# Side-chain changes in a nanobody against a plasmid stabilization protein

The surface covered by the nanobody ran along a helix of the target and onto neighboring strands and loops, mixing charged side chains with hydrophobic ones. The target was a plasmid stabilization system protein from Methanomicrobiaceae, possibly a single domain of it.

Target sequence: MAFRLSYSSSARHALKKIPREISLRLVSELKSLAEEKDPAFFLKNLHGFDNPPLYSLRIGRYRAVMSVLDDVMIIHVIEIGHRSSVYRRF

Starting nanobody: EVQLVESGGGVVQPGGSLRLSCVASRITFSLYLMAWYRQTPGNQRDWLATINSEGRAKYADSVKGRFTVSRDNAKNTVYLQMNSLRPEDTALYYCRDGGFDYWGQGTLVTVSS

Modelled complex:
């Protein structure tokens, strides 16, 4: 059963500003993950976030940070690699 | 546009082994999710295994313990090591880009005595 894919306003803004090739690939890979029965299995768990757990997907120098709930994947932040803006938000 | 090419298929006796390869080209960065499927005539493609760019893999119950998926990111290649092959493993084997958009042409594996 597929997950619904939801982008935060921050994530949508970032997709417009990062290189188009990266944004198209990132959207494609996130759609692929949303079709998996257990998307979190394939994602990197971000330490320090347990309620809810946060996960990341990296494409090139960029990563998407997300939560995976029962029926939705919420893309919270898209940023350059190791930046820690997600820790300031959560 | 991603292009996927499978190879390594052939004819093998029951109990034998084969290693399939899937080479991805026309890409500028590592693919994230790659998967192996197989298909017999008149049937849907069956999922076999999925592997992410860091080597984390998941398997269908029918092949768990016999098949191993791996990858070499420097070569943009994904492998399927198939051991203890059975006649029911006879199929056309495909690799798939996790983006849903691309499949290879497939490589035929025939397991017969």
């Amino acid at each position: 059963m597929a997950f619904r894919l939801s982008y935060s306003s921050s994530a949508r803004h970032a997709l417009k500003k990062i290189p188009r090739e990266i944004s198209l690939r990132l959207v494609s890979e996130l759609k692929s993950l949303a079709e998996e029965k257990d998307p979190a299995f394939f994602l990197k768990n971000l330490h320090g976030f347990d309620n809810p757990p946060l996960y990341s997907l990296r494409i090139g120098r960029y990563r998407a940070v997300m939560s995976v709930l029962d029926d939705v994947m919420i893309i919270h932040v898209i940023e350059i690699g190791h930046r820690s803006s997600v820790y300031r938000r959560f | 546009e991603v292009q996927l090419v499978e190879s390594g298929g052939g004819v093998v006796q029951p109990g034998g082994s084969l290693r399939l390869s899937c080479v991805a080209s026309r890409i500028t960065f590592s693919l994230y999710l790659m998967a192996w499927y197989r298909q017999t005539p008149g049937n849907q493609r069956d999922w076999l295994a999925t592997i992410n760019s860091e080597g984390r893999a998941k398997y269908a119950d029918s092949v768990k313990g016999r098949f191993t998926v791996s990858r070499d990111n420097a070569k943009n290649t994904v492998y399927l090591q198939m051991n203890s092959l059975r006649p029911e493993d006879t199929a056309l084997y495909y690799c798939r880009d996790g983006g849903f958009d691309y499949w290879g042409q497939g490589t035929l594996v025939t397991v017969s005595s």

Every structure and binding outcome here came from a prediction model, and none from a laboratory measurement. Residues are numbered sequentially along each chain, without an antibody numbering scheme. Each candidate changed one nanobody residue and was compared with the reference, the best design up to that point.

## Y32F

We began in CDR1 with Y32F, and predicted affinity was higher. The tyrosine had packed against target E29, L33 and L57 and hydrogen-bonded to the backbone of target F42. Phenylalanine gave up that bond, touched target E29, F42 and L57, and made a backbone hydrogen bond to E29. This largely hydrophobic patch probably suited a ring without a hydroxyl. The candidate became the reference.

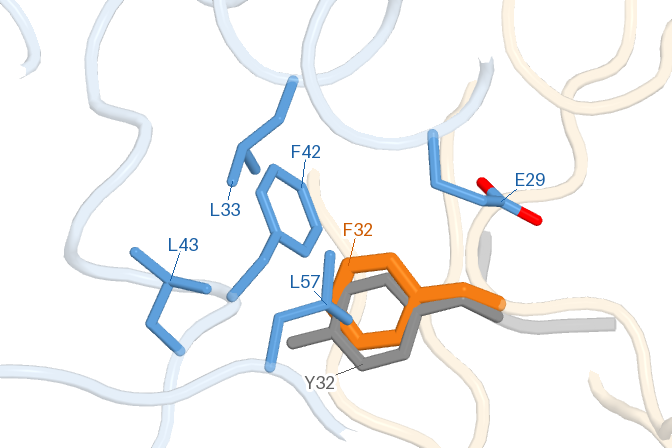
Y32F beside target E29, L33, F42, L43 and L57, with the old side chain gray, the new one orange and target residues blue. Only one of the repeated predictions is pictured each time, with dashes for its possible hydrogen bonds; the description keeps to bonds found in a majority of the models.

## F29Y

Nearby in CDR1, F29Y left predicted affinity about the same. Both rings lay against target E21, I22 and I59, and tyrosine exchanged a contact with target G60 for one with R25. Its hydroxyl made no hydrogen bond to the target, and F29 stayed.

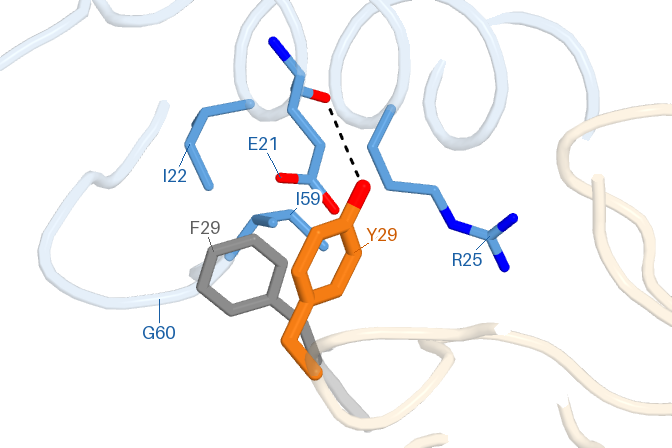
F29Y with target E21, I22, R25, I59 and G60.

## N52F

In CDR2, N52F was far inferior by the score. The asparagine had touched target F42 and hydrogen-bonded to its backbone. Phenylalanine is bulkier and its side chain cannot make that bond, which may be why the model found no reliable placement for this candidate.

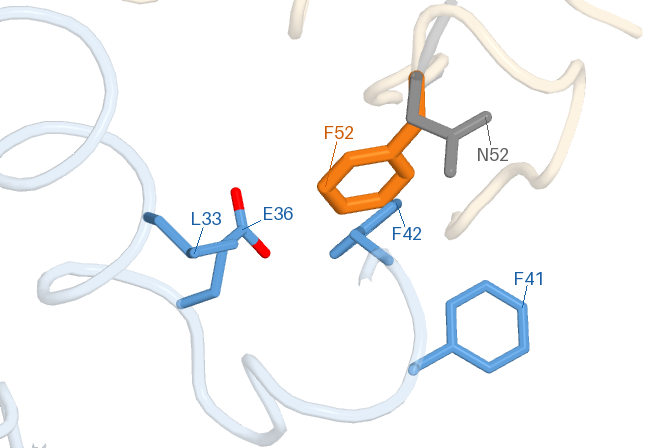
N52F, overlaid on the earlier pose, near target L33, E36, F41 and F42.

## F32R

With F32R, predicted affinity was much lower. The ring had nestled against target E29, F42 and L57, whereas the arginine version had no trustworthy binding arrangement. Despite the nearby glutamate, a charge was probably costly among these hydrophobic neighbors.

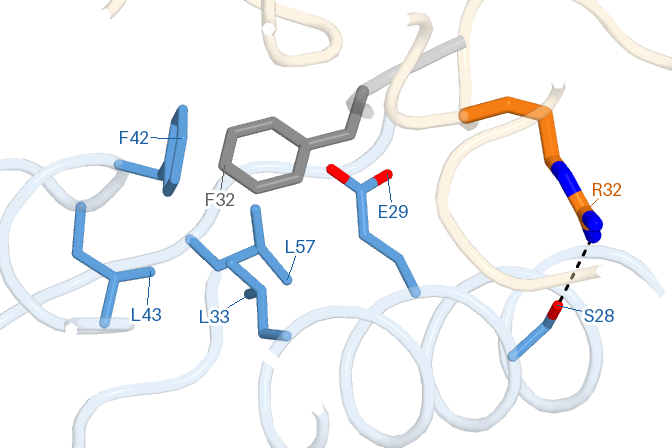
F32R with target S28, E29, L33, F42, L43 and L57.

## G98H

Moving to CDR3, G98H gave lower predicted affinity. Glycine had only grazed the target helix. Histidine packed on target S32, bonded to it through the backbone and hydrogen-bonded to target E36. Meanwhile, nanobody F32 gained contact with target L33 but lost its bond to E29, and nanobody T28 stopped packing on target E21. The local gains may have come at the expense of the CDR1 fit.

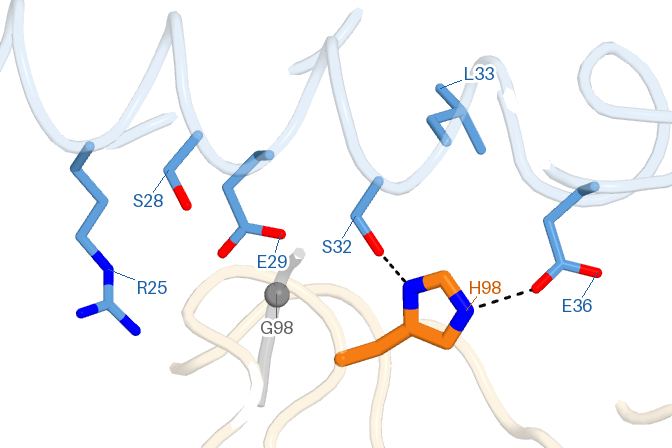
G98H with target R25, S28, E29, S32, L33 and E36.

## G98S

At the same position, G98S was level with the reference by the score. Serine added a hydrogen bond to target S32, but nanobody T28 lost its packing on target E21, and nanobody F29 its packing on target I22 and I59. These effects may have cancelled, and glycine stayed.

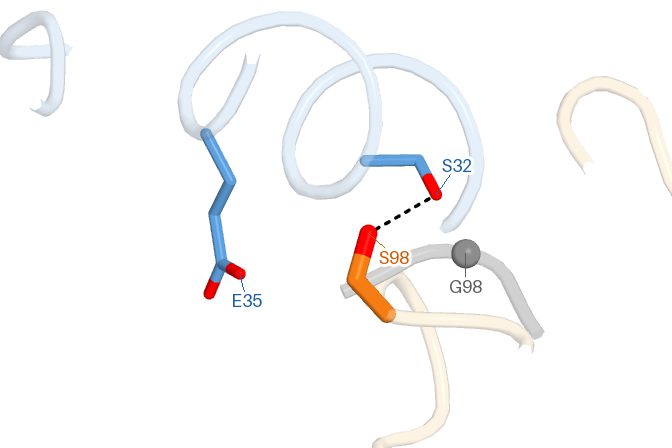
G98S near target S32 and E35, with the old binder overlaid on the new pose.

## L33V

Shortening a CDR1 side chain with L33V produced a far lower predicted affinity. The nanobody's leucine had reached target S32, L33 and F42 while making a backbone hydrogen bond to target E29. With valine, the model could not settle on a complex. Hydrophobicity alone was apparently insufficient without leucine's reach and shape.

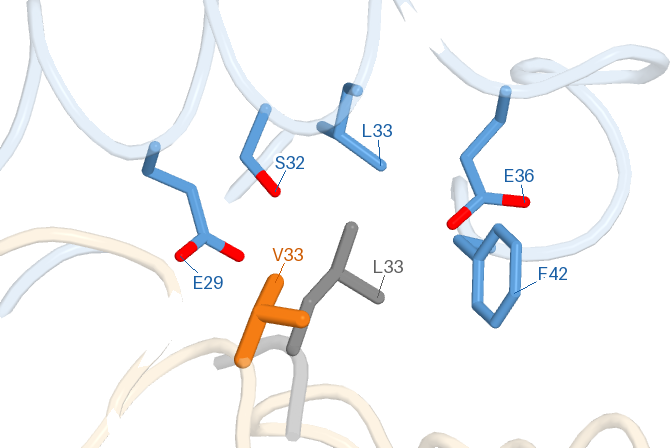
Nanobody L33V with target E29, S32, L33, E36 and F42.

## F29L

F29L made no appreciable difference to predicted affinity. Leucine kept the ring's contacts with target I22 and I59, lost those with E21 and G60, and added packing and a backbone hydrogen bond to target R25. An aromatic ring seemed dispensable here, though the reference kept it.

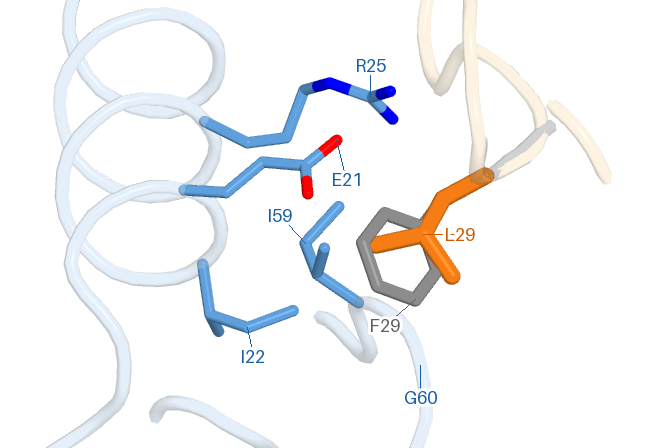
F29L with target E21, I22, R25, I59 and G60.

## T50F

Back in CDR2, T50F proved far inferior by the score. Threonine had rested against target F42, and its replacement left the nanobody's position on the target uncertain. There was probably too little room for another ring.

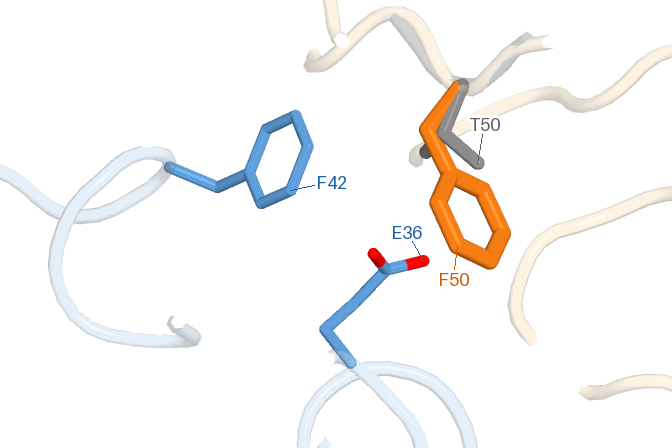
T50F, overlaid on the earlier pose, near target E36 and F42.

## N52S

For N52S, predicted affinity was higher. Like asparagine, serine touched target F42 and hydrogen-bonded to its backbone. Elsewhere, nanobody F32 gained packing on target L33 and L43, and nanobody E54 on target K44, while nanobody T28 lost its packing on E21. A smaller polar residue may have let the loops sit closer, consistent with the result for bulky phenylalanine. The reference now carried Y32F and N52S.

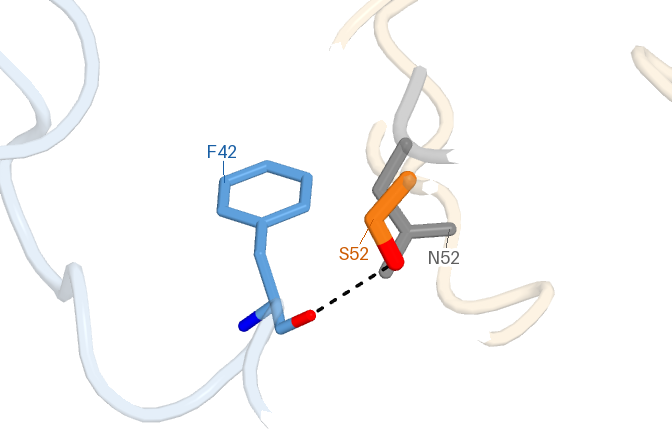
N52S beside target F42.

## D97I

The CDR3 change D97I made predicted affinity much lower. Aspartate had formed a salt bridge with target R25, although it also lay near the like-charged target E29. Isoleucine removed the charge, and no dependable complex emerged. The salt bridge was probably worth more than the repulsion cost.

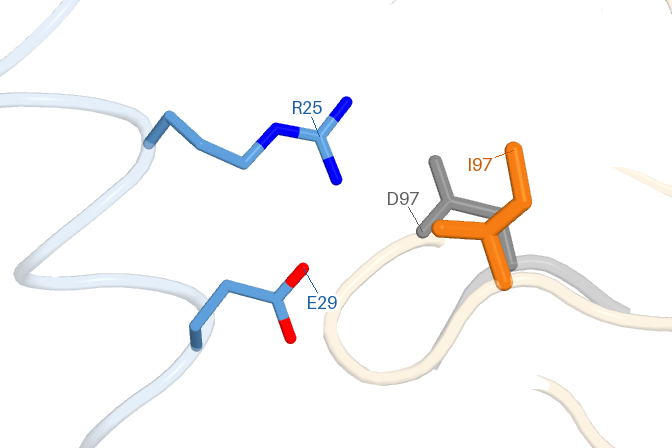
D97I, overlaid on the earlier pose, near target R25 and E29.

## G99S

G99S, also in CDR3, was inferior by the score. Glycine had made backbone hydrogen bonds with target S28 and E29. Serine instead packed on and hydrogen-bonded to target R25 and E29, while nanobody R56 lost its bond to the backbone of target F41. Even this small side chain may have disturbed the loop's close approach to the helix.

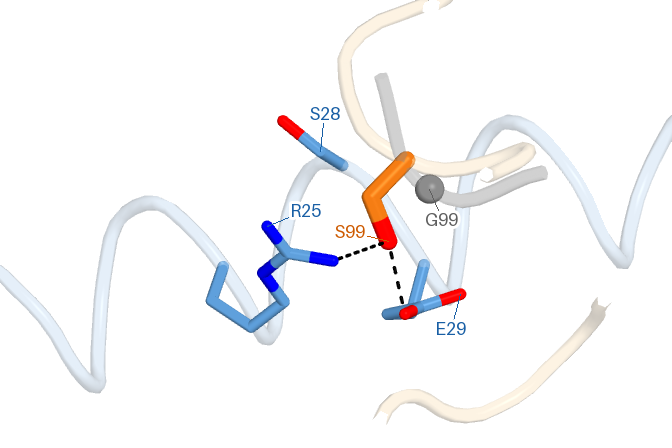
G99S with target R25, S28 and E29.

## F32W

Enlarging the ring with F32W gave much lower predicted affinity. Phenylalanine was by now surrounded by target E29, L33, F42, L43 and L57. Tryptophan yielded no convincing placement, suggesting that it was too large for this space.

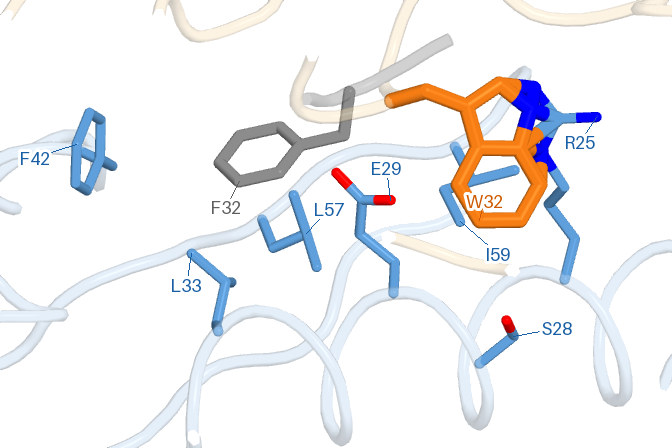
F32W with target R25, S28, E29, L33, F42, L57 and I59.

## K58G

Predicted affinity for the CDR2 change K58G was lower. Lysine had made a salt bridge with target D38 and lain against target F41 and F42, whereas glycine hardly reached the rings. Charge and packing disappeared together, so either or both could have mattered.

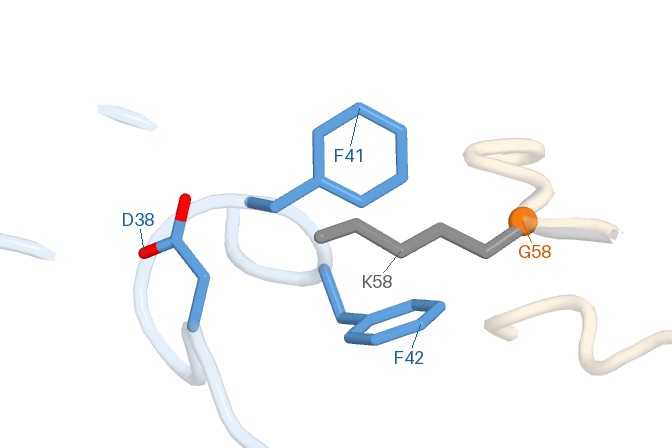
K58G with target D38, F41 and F42.

## R56M

Nearby, R56M was comparable to the reference by the score. Methionine preserved arginine's packing on target F41 and F42 but not its hydrogen bond to the F41 backbone. Neither that bond nor the charge seemed essential, and R56 stayed.

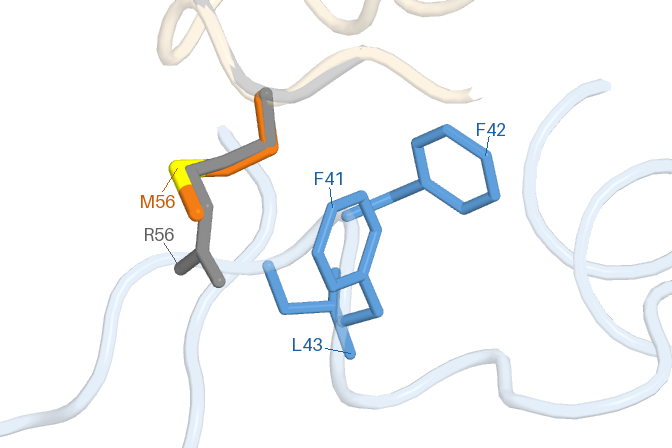
R56M with target F41, F42 and L43.

## F29Y with serine at 52

When F29Y was made in the reference carrying S52, predicted affinity was higher. Tyrosine kept the packing on target E21, I22, R25 and I59, though not G60. This time it also hydrogen-bonded to target E21, as nanobody T28 lost its own bond there. That new pairing may explain the difference from the earlier neutral result, so a change's value could depend on the surrounding design. Y29 joined the reference.

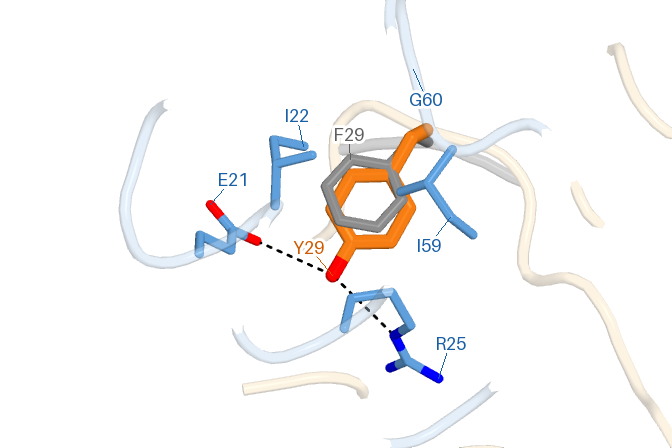
F29Y with target E21, I22, R25, I59 and G60.

## F32Y

Restoring the starting residue with F32Y was far inferior by the score. Tyrosine regained the hydrogen bond to the backbone of target F42 but lost phenylalanine's packing on target L33 and F42. As in the first comparison, hydrophobic fit appeared to outweigh the extra bond.

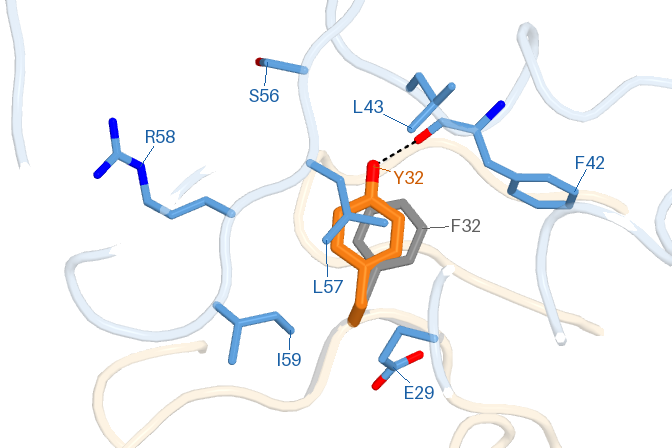
F32Y with target E29, F42, L43, L57 and I59.

## R56K

With R56K, predicted affinity was essentially unchanged. Like methionine, lysine packed on target F41 and F42 without arginine's bond to the F41 backbone. A long side chain across the rings seemed sufficient, and arginine remained.

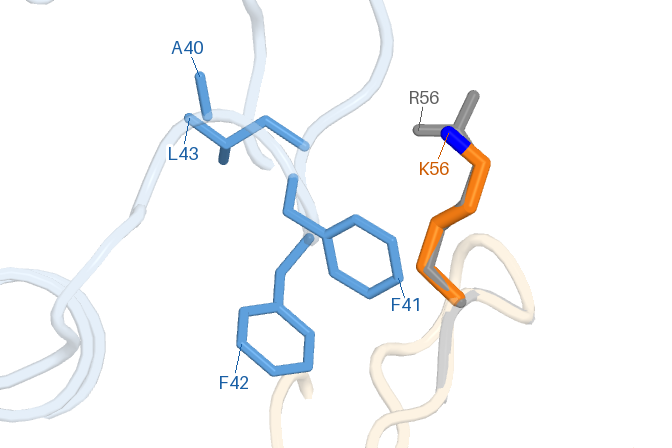
R56K with target A40, F41, F42 and L43.

## G98V

G98V was superior by the score and became the reference. Both glycine and valine made a backbone hydrogen bond to target S32, so the contacts did not explain the gain. Valine may have restrained the loop in a useful shape, without histidine's bulk or serine's polarity, but that was conjecture.

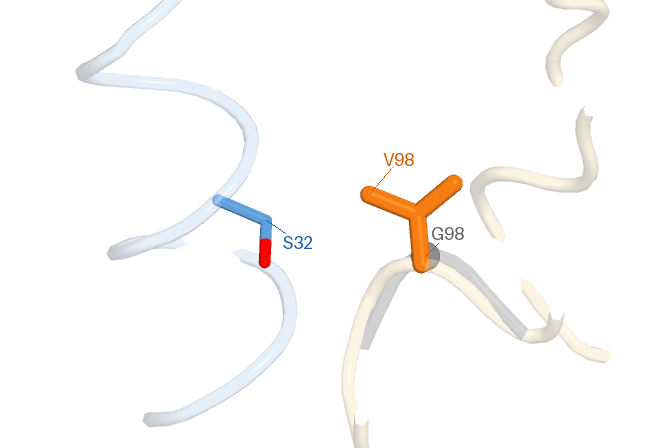
G98V beside target S32.

## The resulting design

The best design overall combined Y32F, N52S, F29Y and G98V. Its predicted affinity was far higher than the starting nanobody's, and its interface was modelled with confidence.

Final nanobody: EVQLVESGGGVVQPGGSLRLSCVASRITYSLFLMAWYRQTPGNQRDWLATISSEGRAKYADSVKGRFTVSRDNAKNTVYLQMNSLRPEDTALYYCRDVGFDYWGQGTLVTVSS

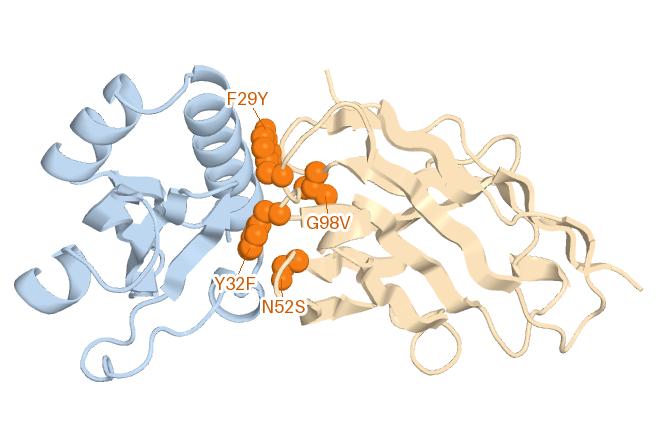
The whole final complex, with the target pale blue, the binder pale orange and side chains that differ from the start as orange spheres.

## What this target wanted from a binder

The predictions favored a closely fitted hydrophobic center. Nanobody F32 lay against target L33, F42, L43 and L57, with nanobody L33 beside it. Charge, a hydroxyl or a larger ring at 32 was disfavored, as was valine at 33.

Around target F42, they favored small polar residues at nanobody 50 and 52, with S52 bonding to the target backbone, and rejected phenylalanine at both. Long side chains at nanobody 56 and 58 covered target F41 and F42. Arginine, lysine and methionine served equally at 56, while lysine outperformed glycine at 58.

Along the helix, the predictions favored an acidic nanobody residue 97 opposite target R25, valine at 98 and glycine at 99. Nanobody 29 tolerated phenylalanine or leucine against target I22 and I59, and preferred tyrosine when it bonded to target E21. Throughout, the thing to avoid was adding bulk or hydrogen bonds at the expense of the existing fit.